A phenylalanine on a target loop, surrounded by nanobody side chains, is the signature of this site on a bacterial DUF1499 domain-containing protein.

Target sequence: MRDLPPCPATPNCVSTQAVRSRQRMDPIPYAGPLRAARARMLAVLQALPRTRIVEEGADVLRAECHSLVFRFVDDVEIRFDDTAKLIHFRSASRLGRSDFGVNRERMDHLRKAFLGGS

Starting nanobody (VHH): EVQLLESGGGLVQAGDSLRLSCAASGRTISTYAYGWFRQAPGKEREFVAAISSSGDSTYYADSVKGRFTISRDNAKNTVYLQMNSLKPEDTAIYYCAAENLFPYSGGSYKDYEGYWGQGTQVTVSS

Modelled complex:
């Protein structure tokens, strides 16, 4: 698994690999084969509003999340560590210094949906 | 369901100040953003400023930075746009807007649509 891009210092990025604790989140555990975990996370991402899948790789998913009115764009990158059975992720806004809490809220939601979906 | 009512527009001279108000009603959650857009005759609507529901985060278009200030009075559920050093090119209809930046809750999409006020005219004469 390749490392995720680092978060900038601004409070508009969260990552399972962030150096700064205020930006860090725990990785999401999974069971079973990588292909099944990837398919499940892809379905969770596709259920998000205004979300476009921009890359589907063997161990990576990338998406762009757009707001409707203010046209903010957030980049989401999901990487699967099949050795450790962990999903690593980064969610970051392209513009501004603040994300209004949206990136953390998104990743908390994805975690819940992935784990609760059986 | 967010309802927005603007006020405070008018005719002013270049260099003057004006404060717009937007009374917001309805459900507010942490992922809402509120803000202002403007549309001059013959032009597309353009972003002016945004503020989080808490008031802690603000964002501005480059053309208004340093002159305009967005703020929020939580007790009144009102968003303000203080416009200083007004220029003729600031002439436009100003719209208050709101959006739930993460409109997914409880297993379904809610508040998917954006919310807009009726607009208030600001005219800056030279």

All structures and outcomes here are computed rather than measured, so real binding may differ. Numbering runs sequentially along each chain, not by an antibody scheme. Every edit is in the binder, and each mutant is built on and compared with the reference, the best design so far.

What does Y112->G do in CDR3, where the tyrosine lies against target P49 and R50 and its backbone hydrogen-bonds to R50?

Prediction: The mutant ranks about the same, and the reference stays. Glycine only grazes target L68, which suggests that the tyrosine's contacts are dispensable.

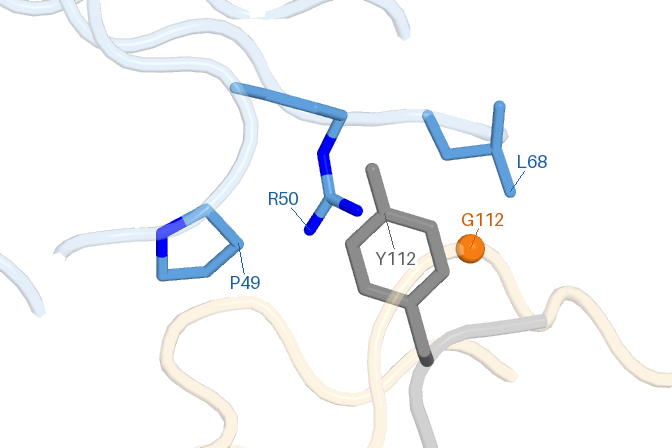
Y112->G beside target P49, R50 and L68, with the old side chain in gray, the new in orange and the target in blue. Here and below, any dashes link polar atoms that lie close in one sampled model; the description keeps to bonds found in a majority of the models.

How does G35->T fare, at a CDR1 glycine that just reaches target F70?

Prediction: It ranks far lower. No reliable pose emerges, possibly because a side chain here takes space that F70 needs.

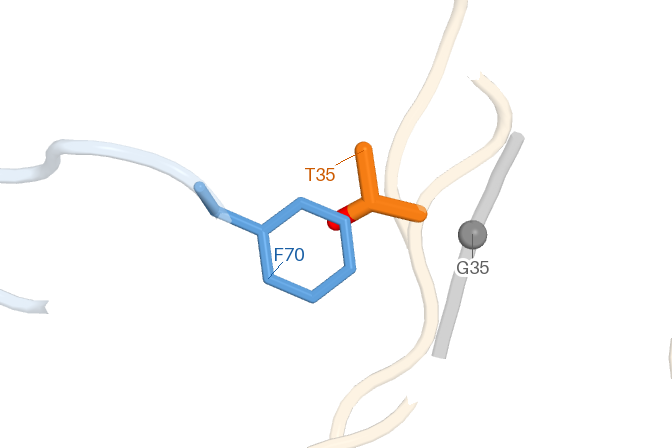
G35->T overlaid on the earlier pose, with target F70.

What follows from N100->V, at a CDR3 asparagine in faint contact with target R50?

Prediction: The edit is expected to hurt. The binder cannot be placed with confidence, and so slight an original contact does not explain why.

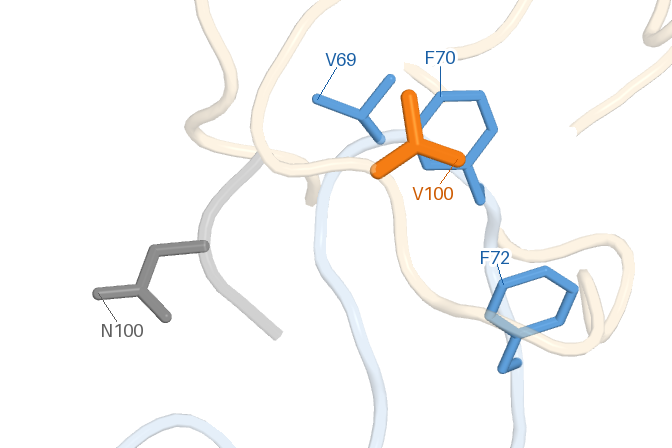
N100->V overlaid on the earlier pose, with target V69, F70 and F72.

What if S52->I, at a CDR2 serine resting on target F100, joins S105->T, at a CDR3 serine with no steady partner?

Prediction: The pair ranks higher and becomes the reference. I52 meets target F72 as well as F100, while T105 stays free. The pose shifts: binder T31 moves from target E105 to F100, binder S54 reaches F100, and binder Y59 gains target L95, while binder S57 leaves target S98 and F100. Isoleucine plausibly suits the two aromatic rings, though neither edit is tested alone.

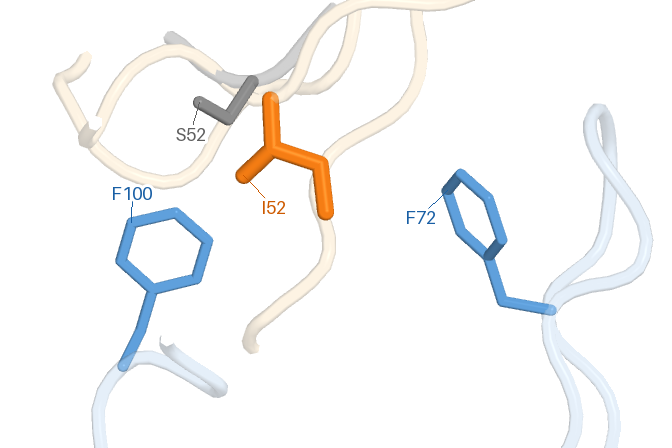
S52->I with target F72 and F100, the old binder overlaid on the new pose.

How do Y59->V and Y112->D fare together? In CDR2, Y59 touches target F72 and L95 and hydrogen-bonds to the G96 backbone, while binder Y112 now only brushes target L68.

Prediction: Little changes in rank, and neither edit is kept. V59 retains only L95, and D112 forms a salt bridge with target R50. A loss and a gain may be cancelling.

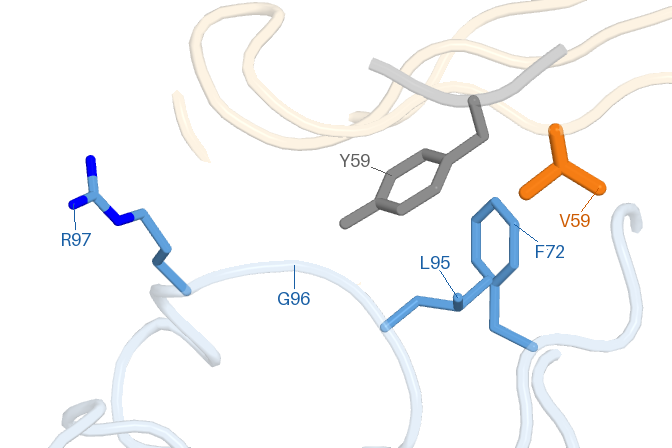
Y59->V with target F72, L95, G96 and R97.

What comes of G114->I, at a CDR3 glycine that skims target L68 and V69?

Prediction: Binding is predicted to diminish sharply, and the pose becomes uncertain. The loop may need glycine's small size or backbone freedom.

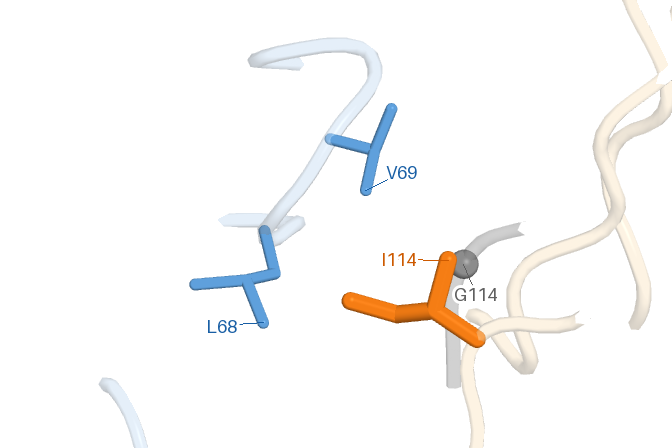
G114->I with target L68 and V69.

What about Y104->T with Y112->P, both in CDR3? Y104 lies along target helix residues V102, E105 and R106, and Y112 grazes target L68.

Prediction: This mutant ranks far lower and has no dependable pose. Threonine may cover too little of the helix, or proline may distort the loop; the effects cannot be separated.

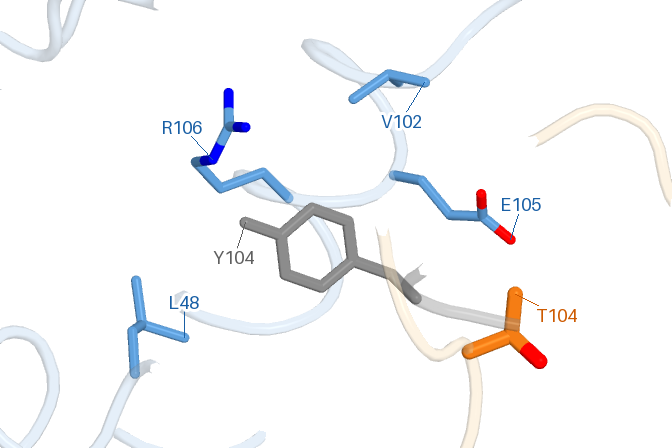
Y104->T with target L48, V102, E105 and R106.

What does F102->L do in CDR3, where the ring contacts target F100, G101, V102 and E105?

Prediction: It is predicted to boost binding and is carried forward. Leucine has no steady target contact in this model, so the contacts do not explain the gain.

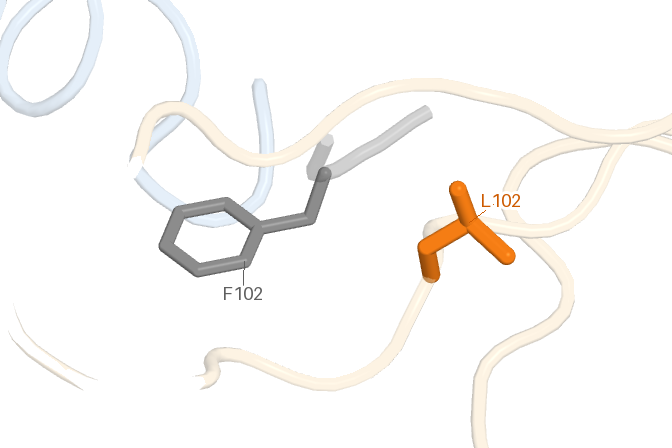
F102->L, the old binder overlaid on the new pose, with no target residue near enough to draw.

How does Y112->D fare alone, with the tyrosine now in marginal contact with target R50 and L68?

Prediction: The mutant ranks higher and takes over as the reference. Aspartate forms a salt bridge with R50, and pairing opposite charges probably offers more than a loosely placed ring. This also hints that Y59->V offset a benefit earlier.

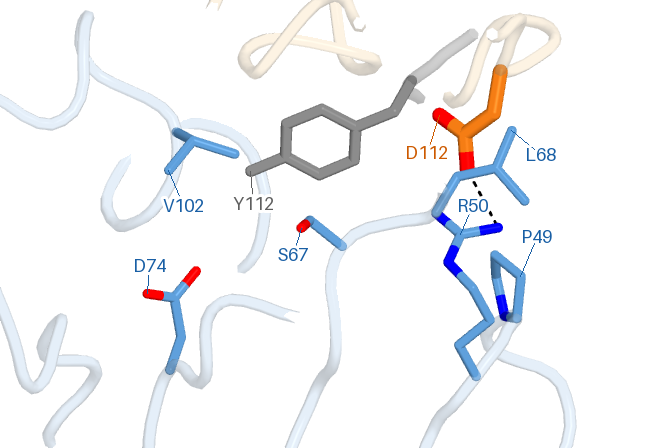
Y112->D with target P49, R50, S67 and L68 among its neighbours.

What happens with K110->R, at a CDR3 lysine without a lasting target contact?

Prediction: The rank is essentially unchanged, and lysine stays. Arginine keeps the positive charge and likewise finds no partner.

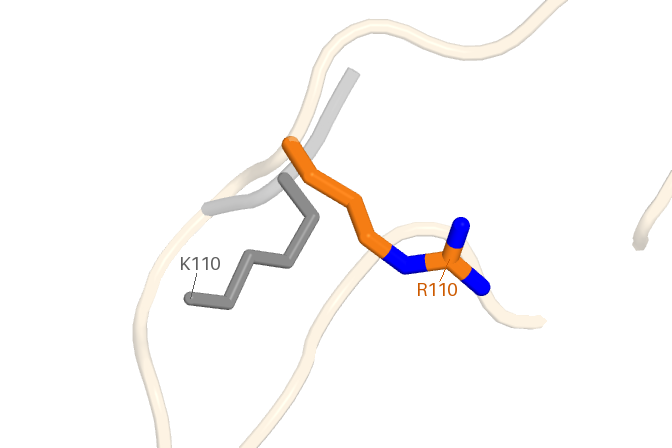
K110->R, with no target residue near enough to draw.

What does G35->M bring, putting a flexible side chain where glycine lightly touches target F70?

Prediction: It is expected to hurt badly. No convincing pose is found, suggesting that flexibility cannot make up for added bulk.

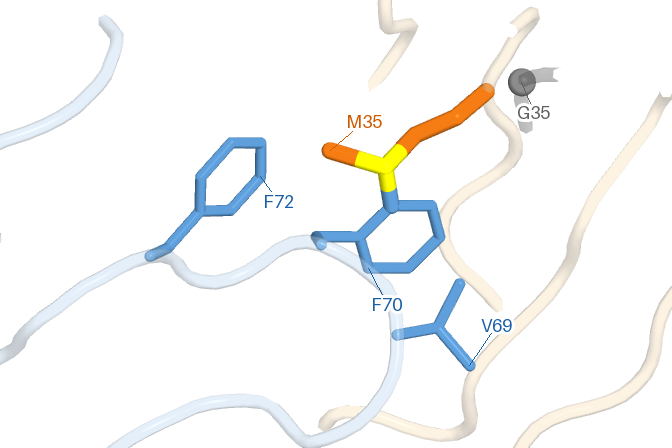
G35->M with target V69, F70 and F72.

And G35->F, which sets an aromatic ring at the same glycine beside target F70?

Prediction: The mutant ranks far lower, again without a reliable pose. Branched, flexible and aromatic replacements all fare alike, pointing to a lack of room.

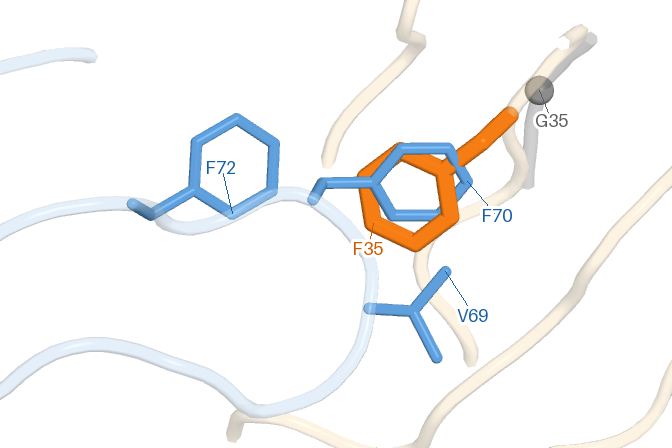
G35->F overlaid on the earlier pose, with target V69, F70 and F72.

What follows from G107->L, where the CDR3 backbone hydrogen-bonds to target E105 and H109?

Prediction: The edit is predicted to diminish binding. Leucine trades those bonds for packing against target K112 and A113, and binder Y104 gains a hydrogen bond to target R106. Glycine may allow a loop shape worth more than these new contacts.

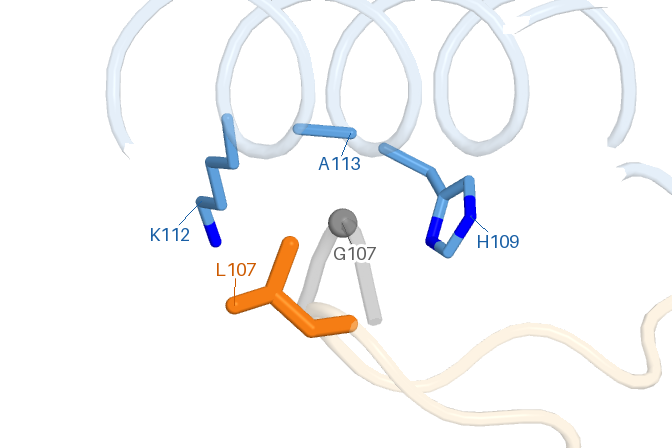
G107->L with target H109, K112 and A113, the old binder overlaid on the new pose.

How do T31->V and Y104->K fare? In CDR1, T31 leans on target F100, while binder Y104 covers target V102, E105, R106 and H109.

Prediction: Together they rank far lower. V31 scarcely reaches F100, and K104 makes only a backbone hydrogen bond to E105. Binder I52 and S54 lose F100 and binder L101 loses target F72, although binder Y32 picks up both rings and I52 gains target L95. Lysine may sit poorly near the positive R106, but either edit could be responsible.

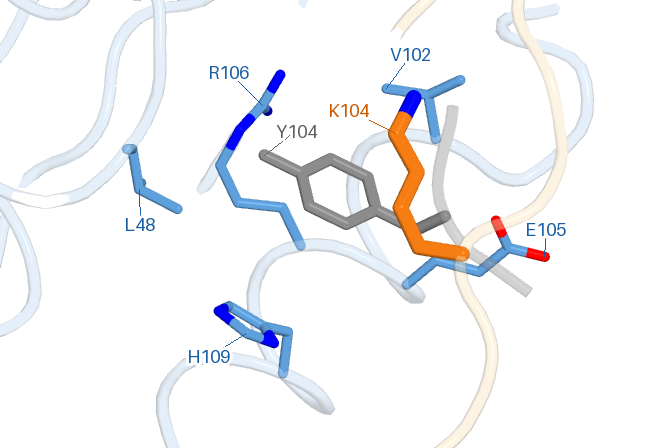
Y104->K with target V102, E105, R106 and H109.

What does T31->F do, at the threonine resting on target F100?

Prediction: It ranks lower. The ring hardly meets F100, binder L102 and G106 lose target E105, and binder Y104 loses target V102. The extra bulk may nudge CDR3 away from the helix.

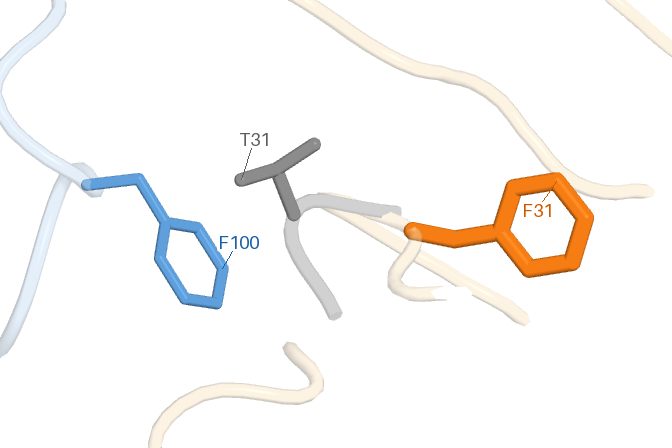
T31->F with target F100.

What comes of Y59->D, replacing the tyrosine that contacts target F72, L95 and the G96 backbone?

Prediction: Weaker binding is expected. Aspartate keeps only L95. Binder A50 and A97 gain target F72 and F70 respectively, while binder Y104 loses target H109 and binder G107 its bond to target E105. A short, charged group probably cannot replace tyrosine's reach and nonpolar surface.

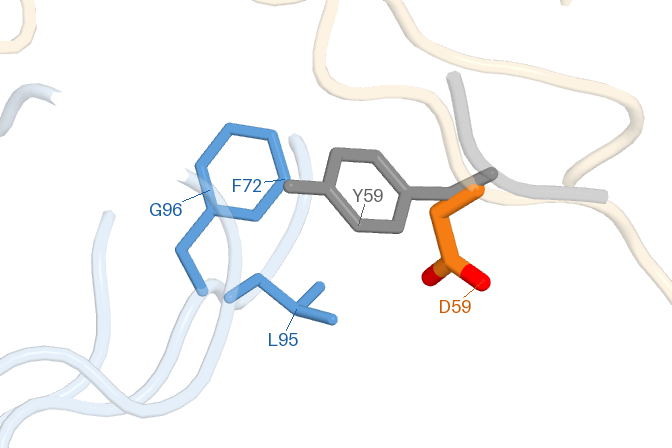
Y59->D with target F72, L95 and G96.

How does Y104->L fare, where the ring spans target V102, E105, R106 and H109?

Prediction: The edit is expected to help, and the mutant becomes the reference. Leucine touches only H109, and binder G107 loses its backbone hydrogen bonds to E105 and H109. A compact nonpolar group may fit the helix better, but the contacts alone do not account for the gain.

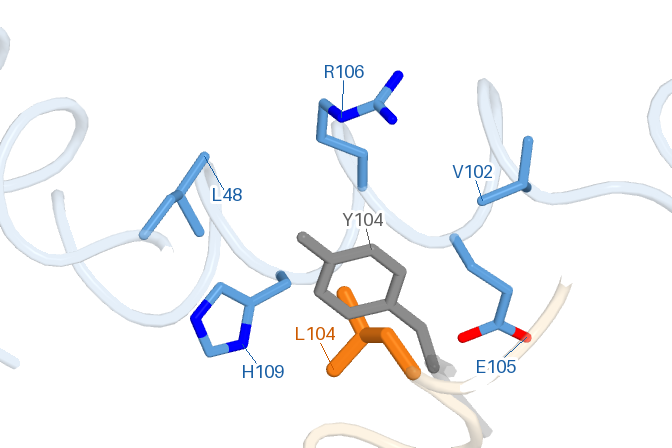
Y104->L with target V102, E105, R106 and H109.

What about L104->G with E113->D in CDR3, where leucine rests on target H109 and glutamate brushes target L68?

Prediction: The pair ranks far lower. G104 has no steady contact, and D113 still brushes L68. Binder L102 loses target F100 and binder G106 its bond to target E105, while binder Y109 gains target L48. Losing leucine's packing is a plausible cause, though the edits are not separated.

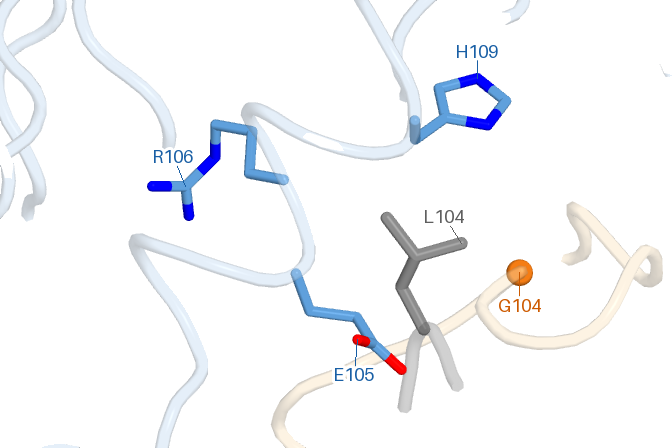
L104->G with target E105, R106 and H109.

The best design carries S52->I, F102->L, Y104->L, S105->T and Y112->D. It ranks far higher than the start, and its interface is predicted with confidence.

Final sequence: EVQLLESGGGLVQAGDSLRLSCAASGRTISTYAYGWFRQAPGKEREFVAAIISSGDSTYYADSVKGRFTISRDNAKNTVYLQMNSLKPEDTAIYYCAAENLLPLTGGSYKDDEGYWGQGTQVTVSS

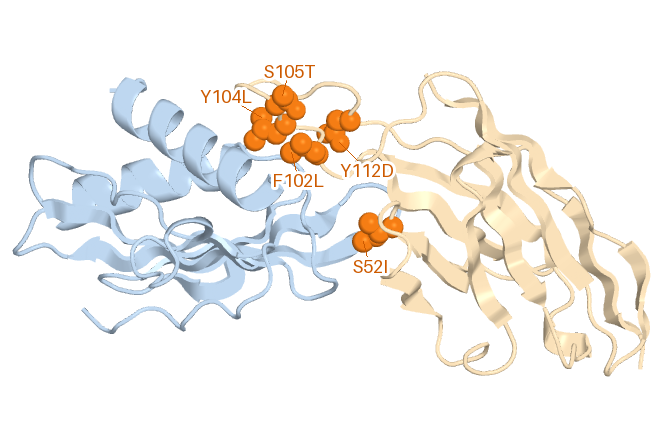
The final complex, with the target pale blue, the binder pale orange and side chains that differ from the start as orange spheres.

The predictions favor a binder that encloses target V69 and F70 with nonpolar side chains, here A33, F37, F47, A50 and W116, while binder E99 hydrogen-bonds to target S67 and the backbone of L68 to F70. These binder positions go unedited, so their roles rest on the modelled structure alone.

Around target F72 and F100, they favor hydrophobic packing from binder I52 and L101, a small T31, and Y59, which also reaches target L95 and G96. Toward the target helix, leucine is preferred to the original aromatic rings at binder positions 102 and 104, and aspartate at binder position 112 complements target R50.

They argue against replacing binder glycines 35, 107 and 114, and against valine at binder position 100, phenylalanine at 31 or aspartate at 59. Threonine, lysine and glycine at 104 also look unfavorable, though each appears only alongside another edit.